The binder covers a mostly helical surface of the ATP-dependent zinc metalloprotease FtsH from Planctomycetota. A hydrophobic patch there adjoins a helix end and a stretch rich in acidic side chains.

Target: MNTDSSSDETKPSESADTTPDPQLIATAFHEAGHAVMAIMLGRSVEKVTITPKRMPVEGIRLGVCKIQKGKTKASRDWMEDEILILLAGMVAEESVTGRYCESGAASDLRIVRGLLRNRPGSERQLAKIEKRLLEKTVYLLDDDEHRQAIERIAKELLMKTTISGRAARHFYNMSVAS

Starting minibinder, 67 residues: ELEELLRELRSMFRQMFLGGGGSDPAFLAAFRAVLERARPLARSDRERRFLRIFERRLRRRERRARQ

Predicted starting complex, target first:
């Protein structure tokens, strides 16, 4: 009649694995992408962090790039700059995964789409703007110096989990200096 | 076919990116061999761009290994 339930699914952690989780690497590139774009566009980065914990719950962030609210940059389209920074995460991540991970960029994309909806235009027109800004993000990050800056910041994040905005700028300047 | 090569390239990059083996000439030659097999199979602009990214990463490390 009754059968014992022995459904314990605890898997031991493989601490002998010398390779970090590919998702953690992708997250480090994602946050490094935000940081590099912010620095390129003249914004101050407060800190960048990743978590080594892999959580199935959507509400827990795997990484954070805190960018200080800048002073007014009235002579530029700073909404466009904000969108470029937001898109830079998934663009940098794609350079190691080969795919845009919309679930990993969900909060970024929600903010991008919210900003675009403040503009007049049809859904089709707004989608064209988003696509153009994505292509611009790809273009701005697609040179050897900025790619190297992303890699340096991502590597430091994997080693230290959290780096200061000063450290992020230091690694940027090592790669993108004249 | 291409997907398997891309998976291999991603795995090799993670080793190269994180490990001390990134300057090992034999490892770099193996990486190059996979990249050259993948290149003619790429059909889309996105696939070709992805392979160019790995080409740049590899070339940078090949230069460093020669010095």
């Amino acid at each position: 009649m009754n059968t014992d339930s022995s459904s314990d699914e605890t898997k031991p952690s493989e601490s002998a694995d010398t390779t970090p989780d590919p998702q953690l690497i992708a997250t480090a590139f994602h946050e490094a992408g935000h940081a590099v774009m912010a620095i390129m566009l003249g914004r101050s980065v407060e800190k960048v962090t990743i978590t080594p914990k892999r959580m199935p719950v959507e509400g827990i962030r795997l990484g954070v790039c805190k960018i200080q609210k800048g002073k007014t940059k009235a002579s530029r389209d700073w909404m466009e700059d904000e969108i470029l920074i937001l898109l830079a995460g998934m663009v940098a991540e794609e350079s190691v995964t080969g795919r845009y991970c919309e679930s990993g960029a969900a909060s970024d994309l929600r903010i991008v789409r919210g900003l675009l909806r403040n503009r007049p235009g049809s859904e089709r027109q707004l989608a064209k703007i988003e696509k153009r800004l994505l292509e611009k993000t790809v273009y701005l990050l697609d040179d050897d110096e900025h790619r190297q800056a992303i890699e340096r910041i991502a590597k430091e994040l994997l080693m230290k989990t959290t780096i200061s905005g000063r450290a992020a700028r230091h690694f940027y300047n090592m790669s993108v200096a004249s | 076919e291409l997907e398997e090569l891309l998976r291999e390239l991603r795995s090799m990059f993670r080793q190269m990116f994180l490990g001390g083996g990134g300057s090992d000439p034999a490892f770099l030659a193996a990486f190059r061999a996979v990249l050259e097999r993948a290149r003619p199979l790429a059909r889309s602009d996105r696939e070709r761009r992805f392979l160019r990214i790995f080409e740049r990463r590899l070339r940078r490390r090949e230069r460093r290994a020669r010095q």

Binder helix 1 lays Phe13, Phe17 and Leu18 across the patch, which includes target Ile25, Phe29, Val96 and Leu158. Helix 3 sets Phe50 against the helix end and pairs its arginines with the target's acids. All structures and outcomes here are computational estimates, and none has been measured.

## Design 1

What does p.Leu9Ala/p.Arg10Lys/p.Phe50Tyr, spanning helices 1 and 3, do?

Result: It is predicted to destabilize the complex greatly, so the starting design remains the parent, the one each new design builds on. In the parent, Arg10 touches target Val96 and Thr97, Phe50 covers target Ser95 through Gly98, and Leu9 has no lasting target contact. The variant cannot be placed reliably, and no single swap can be blamed.

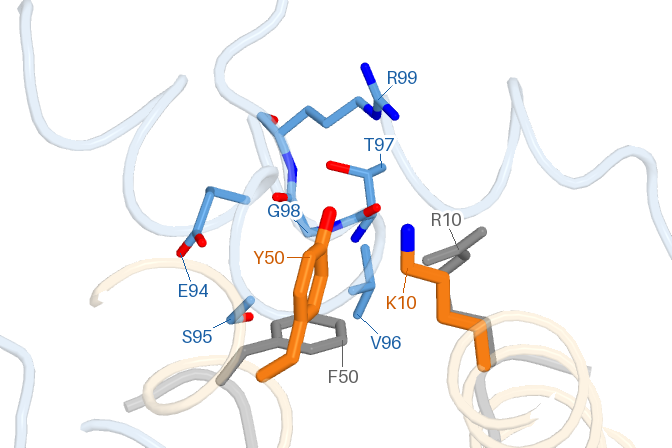
The p.Arg10Lys/p.Phe50Tyr swaps overlaid on the parent's pose near target Glu94 through Arg99, with old side chains gray, new ones orange and target residues blue. Dashes in these pictures mark polar contacts in a single prediction; the text goes by what most predictions agree on, which may be fewer bonds.

## Design 2

How does p.Ala33Ser/p.Arg57Phe, in helices 2 and 3, fare?

Result: Strong destabilization is predicted, with no dependable binding position. Ala33 lies outside the interface, but Arg57 hydrogen-bonds to the side chain and backbone of target Ser95 and forms a salt bridge with target Glu151. Phenylalanine's ring can do neither, which probably matters.

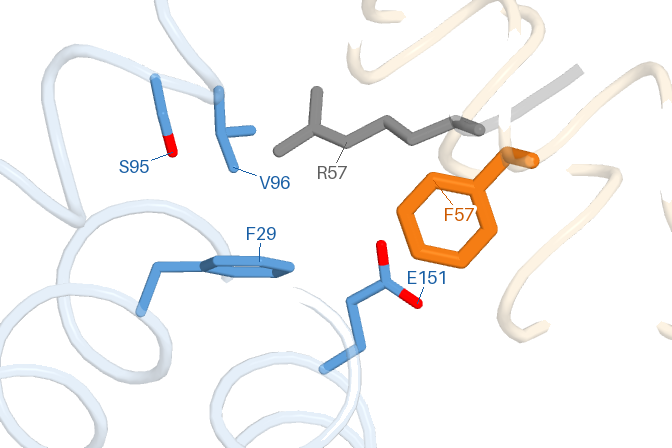
The p.Arg57Phe swap beside target Phe29, Ser95, Val96 and Glu151.

## Design 3

What happens when helix 1 takes p.Glu3Tyr/p.Leu18Tyr?

Result: The pair is predicted to destabilize the complex severely, leaving the binder's placement uncertain. Glu3 has no regular target partner, while Leu18 nestles against target Pro20 and Ile25. A bulkier, hydroxyl-bearing ring may fit poorly there.

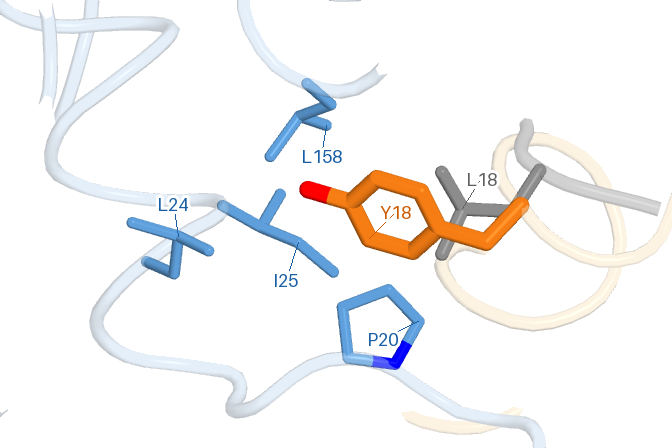
The p.Leu18Tyr swap overlaid near target Pro20, Leu24, Ile25 and Leu158.

## Design 4

How does the interface respond to p.Arg14Trp/p.Phe50Tyr?

Result: These swaps are predicted to destabilize the complex. On helix 1, Trp14 keeps arginine's contacts with target Pro22 and Ile25. Tyr50 gains hydrogen bonds to the backbone of target Val96 and Gly98 but gives up packing against Val96 and Thr97. That may be a poor trade, although tryptophan's bulk could also be responsible.

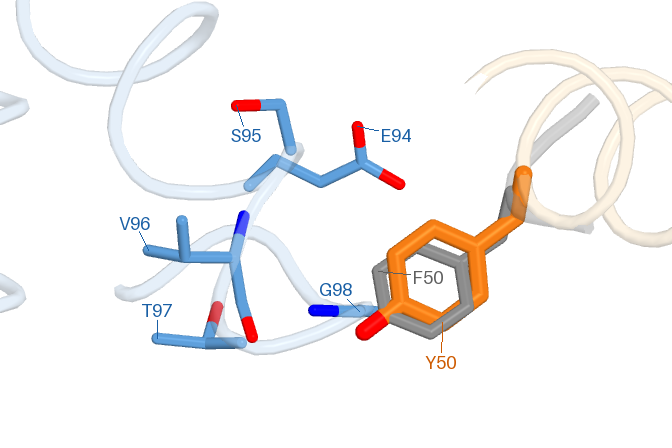
The p.Phe50Tyr swap beside target Glu94 through Gly98.

## Design 5

What follows from p.Glu8Gln/p.Arg10Lys in helix 1?

Result: This design is predicted to stabilize the complex and becomes the parent. Where Arg10 rests on target Val96 and Thr97, Lys10 touches Thr97 and hydrogen-bonds to its backbone, plausibly a good setting for an amine. Position 8 stays off the interface, though losing its negative charge may help near an acidic target.

Elsewhere, binder Arg49 replaces Arg46 in the salt bridge to target Glu94, and binder Arg56 replaces Arg60 at target Asp144.

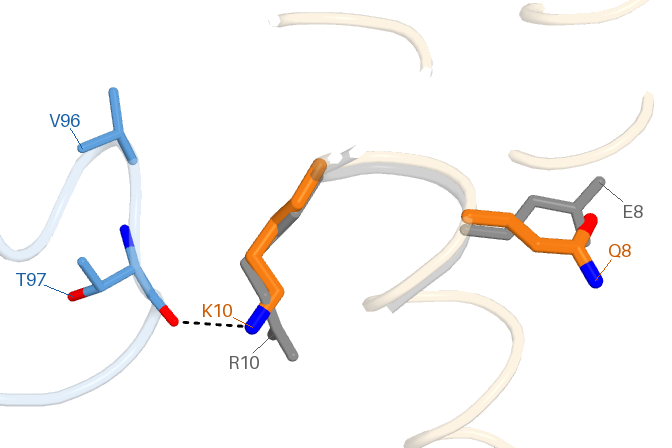
The p.Glu8Gln/p.Arg10Lys swaps with target Val96 and Thr97.

## Design 6

What does p.Arg46His/p.Arg57Glu do in helix 3?

Result: A large loss of stability is predicted, and no clear binding arrangement emerges. The parent's Arg46 leans on target Tyr100, and its Arg57 pairs with target Glu151. Glutamate at 57 would face that acid with a like charge, a likely source of repulsion.

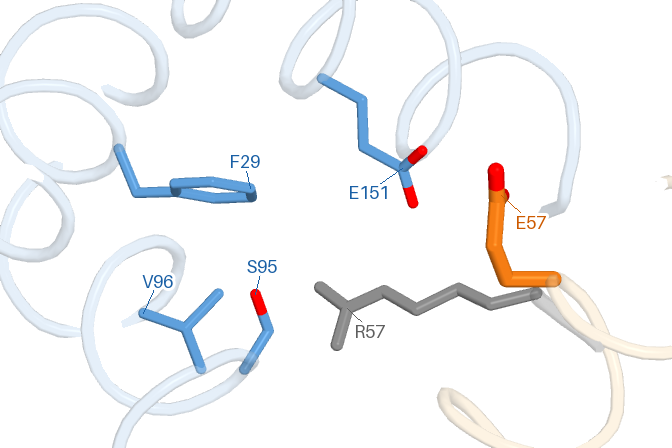
The p.Arg57Glu swap overlaid near target Ser95, Val96 and Glu151.

## Design 7

How does helix 3 respond to p.Arg49Tyr/p.Arg57Val/p.Arg61Asn?

Result: The combination is predicted to destabilize the complex greatly, and its contacts cannot be assigned. In the parent, Arg49 pairs with target Glu94, while Arg57 and Arg61 pair with target Glu151. Neutral replacements cannot keep these salt bridges, which may explain the loss.

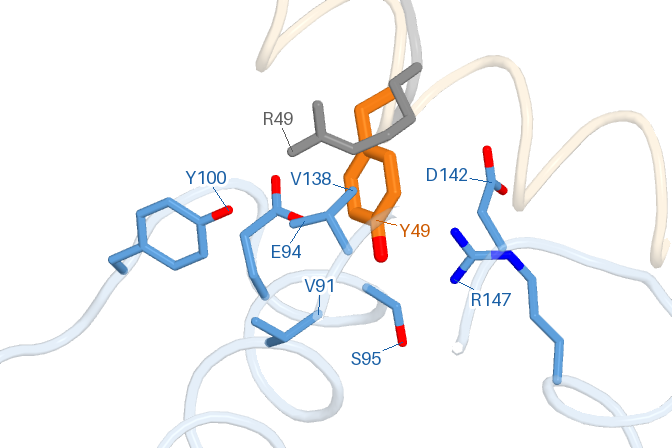
The p.Arg49Tyr swap overlaid near target Glu94, Tyr100, Val138 and Arg147.

## Design 8

What about p.Arg46Val/p.Arg49Ala/p.Arg57Gln on the same helix?

Result: Predicted stability is essentially unchanged, and the parent is kept. The binder sits differently: Val46 leaves target Tyr100 and just grazes Pro22, Ala49 trades target Glu94 and Val138 for Pro22, and Gln57 moves from target Ser95 and Glu151 to Val96. The new arrangement apparently compensates for the lost salt bridges.

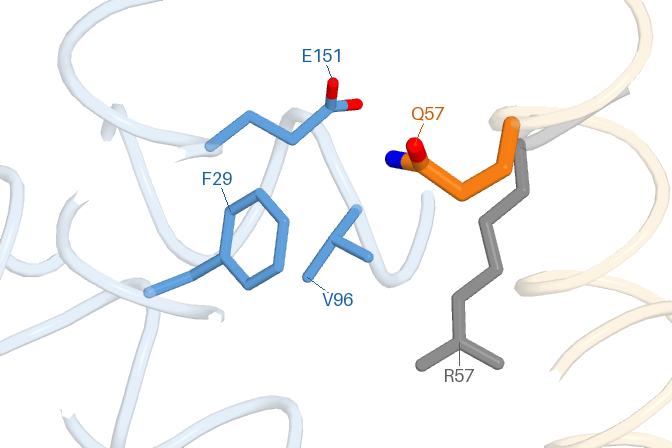
The p.Arg57Gln swap near target Phe29, Val96 and Glu151, with the parent laid onto the variant's pose.

## Design 9

What is the effect of p.Ile53Thr/p.Arg61Asn, also in helix 3?

Result: It is predicted to destabilize the complex sharply, with no trustworthy placement. Ile53 fits against target Ser95 and Arg147, and the smaller, more polar threonine may fill that space poorly. Asn61 would also forfeit the salt bridge to target Glu151, so either swap could matter.

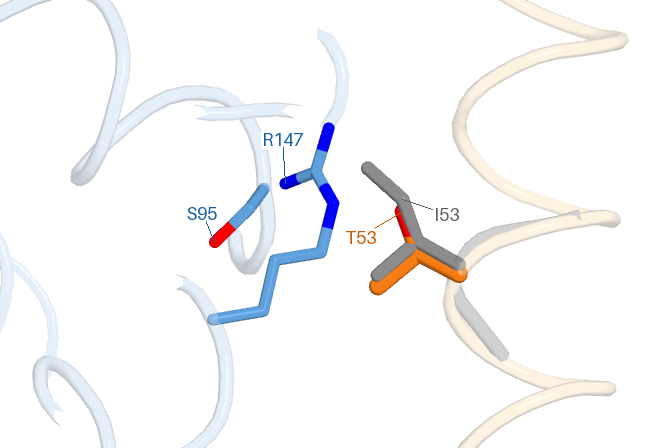
The p.Ile53Thr swap overlaid near target Ser95 and Arg147.

## Design 10

How does p.Arg49Met/p.Arg56Ile, making helix 3 more hydrophobic, fare?

Result: The complex is predicted to be far less stable, and its geometry is unresolved. The parent's Arg49 pairs with target Glu94, and its Arg56 with target Asp142 and Asp144. Leaving these acids without polar partners may outweigh any relief from repulsion by nearby target Arg147.

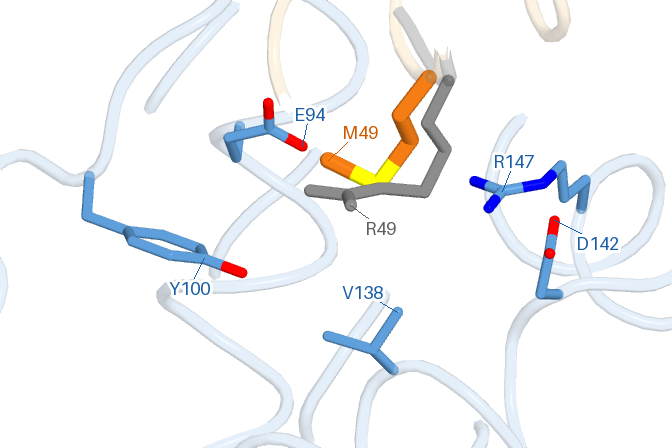
The p.Arg49Met swap overlaid near target Glu94, Val138, Asp142 and Arg147.

## Design 11

What comes of p.Arg46Asn/p.Ile53Glu in helix 3?

Result: These swaps are predicted to destabilize the complex heavily, with no convincing fit. Arg46's contact with target Tyr100 is at stake, as is Ile53's with target Ser95 and Arg147. Glutamate might seem a natural partner for that arginine, but this design and Design 9 suggest that position 53 prefers nonpolar packing.

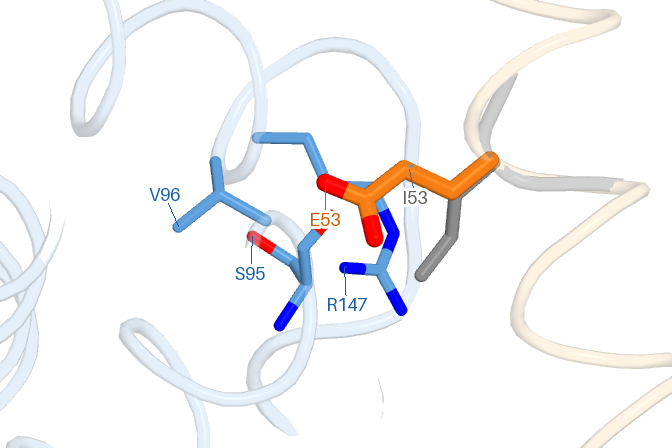
The p.Ile53Glu swap overlaid near target Ser95, Val96 and Arg147.

## Design 12

What does p.Arg14Phe/p.Asp45Pro/p.Arg56Ser do across helices 1 and 3?

Result: It is predicted to stabilize the complex and becomes the parent. Phe14 keeps arginine's contacts with target Pro22 and Ile25 and adds Val96, which Trp14 in Design 4 does not reach. Ser56 replaces salt bridges to target Asp142 and Asp144 with a hydrogen bond to Asp144, removing a positive charge beside target Arg147. Position 45 stays off the interface.

Binder Phe13 also gains contact with target Glu151, and binder Arg49 no longer crowds target Arg147. Fuller packing and less repulsion may both contribute, but no swap is tested alone.

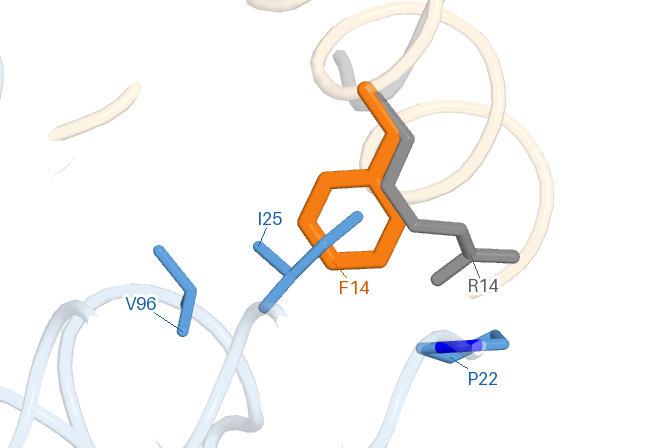
The p.Arg14Phe swap beside target Pro22, Ile25 and Val96.

## Design 13

How does p.Gly19Leu/p.Pro25Leu/p.Leu35Val, in helices 1 and 2, compare?

Result: It is predicted to destabilize the complex. None of these positions holds a lasting target contact before or after, so the contacts do not explain the outcome.

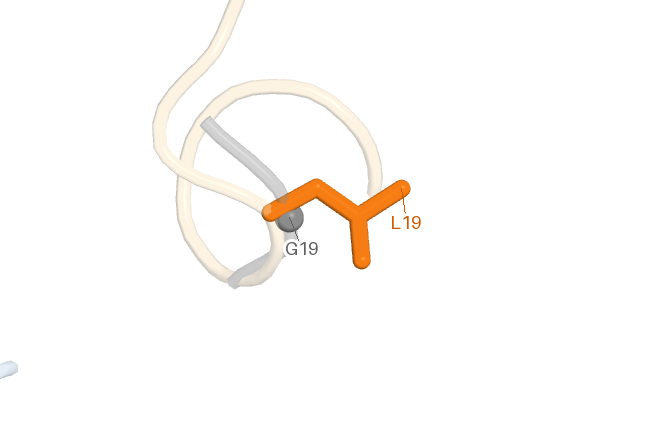
The p.Gly19Leu swap, with no target residue near enough to draw.

## Design 14

What happens with p.Gly19Leu/p.Arg57Phe?

Result: Severe destabilization is predicted, and the binder has no reliable position. Gly19 lies outside the parent's interface, so the likelier cause is losing Arg57's bonds to target Ser95 and Glu151, though Leu19 may contribute.

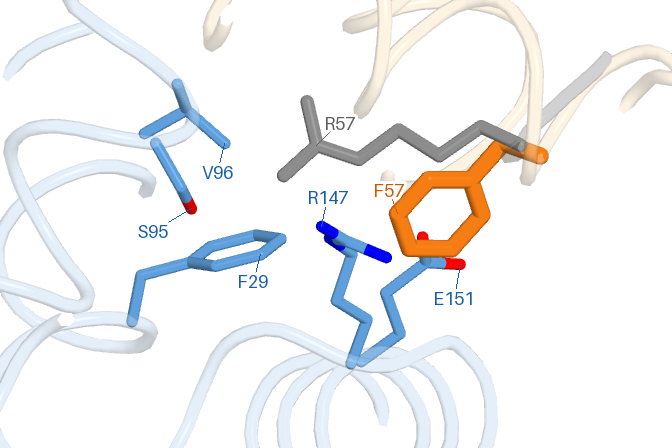
The p.Arg57Phe swap overlaid near target Phe29, Ser95, Arg147 and Glu151.

## Design 15

How do the neighbouring swaps p.Ser56Thr/p.Arg57Phe fare?

Result: They are predicted to destabilize the complex greatly, leaving the new contacts uncertain. Threonine retains a hydroxyl like the one Ser56 offers target Asp144, whereas Phe57 has no polar group for target Ser95 or Glu151 and seems the more disruptive change.

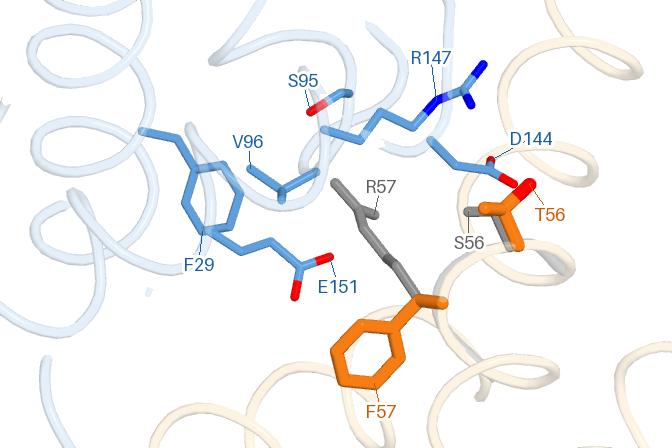
The p.Ser56Thr/p.Arg57Phe swaps overlaid near target Ser95, Asp144 and Glu151.

## Design 16

What does p.Arg43Thr/p.Arg57Phe, in a loop and helix 3, do?

Result: Predicted stability falls steeply, without a well-defined binding position. The loop's Arg43 has no consistent target partner, again pointing to Arg57's lost bonds with target Ser95 and Glu151. Phe57 fares badly with every companion swap tried, which strengthens that inference.

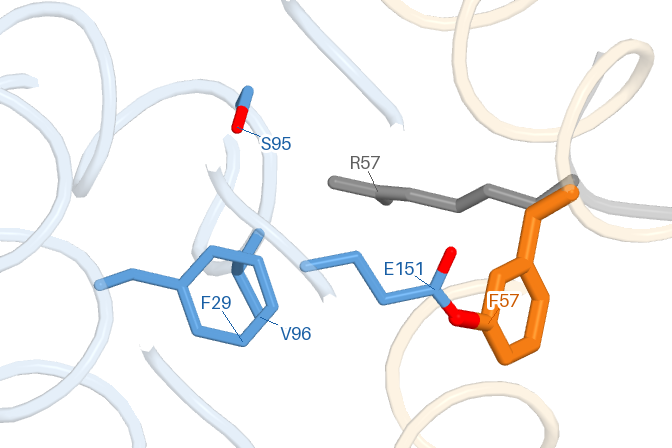
The p.Arg57Phe swap beside target Phe29, Ser95, Val96 and Glu151.

## The design and its interface

Design 12 is the best overall and is predicted to form a more stable complex than the start. It carries p.Glu8Gln/p.Arg10Lys/p.Arg14Phe/p.Asp45Pro/p.Arg56Ser.

Final sequence: ELEELLRQLKSMFFQMFLGGGGSDPAFLAAFRAVLERARPLARSPRERRFLRIFESRLRRRERRARQ

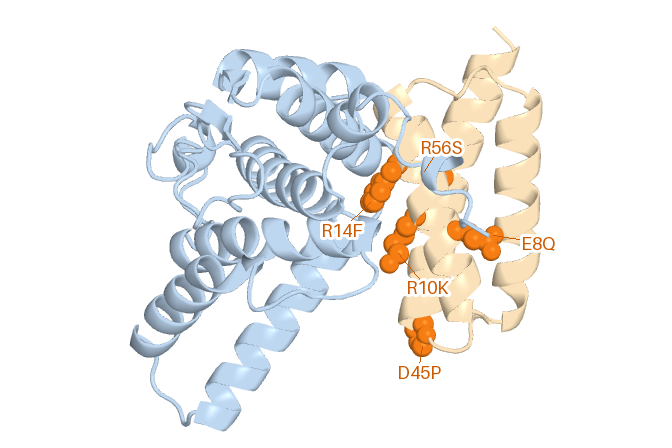
The whole final complex, with the target pale blue, the binder pale orange and side chains that differ from the start as orange spheres.

On helix 1, the predictions favor a hydrophobic face of Phe13, Phe14, Phe17 and Leu18 over the target's nonpolar patch, with Lys10 bonding to the backbone of target Thr97. On helix 3, they favor nonpolar Phe50 and Ile53 around target Ser95, flanked by polar partners for the acids: Arg49 for target Glu94, a small Ser56 for target Asp144, and Arg57, Arg60 and Arg61 for target Glu151.

The predictions disfavor designs with tyrosine at binder position 18 or 50, a polar residue at 53, or a hydrophobic or acidic residue at 57, where glutamine is tolerated in a design that sits differently. Because every swap comes with others, these preferences are inferences, and the best supported is to avoid phenylalanine at 57.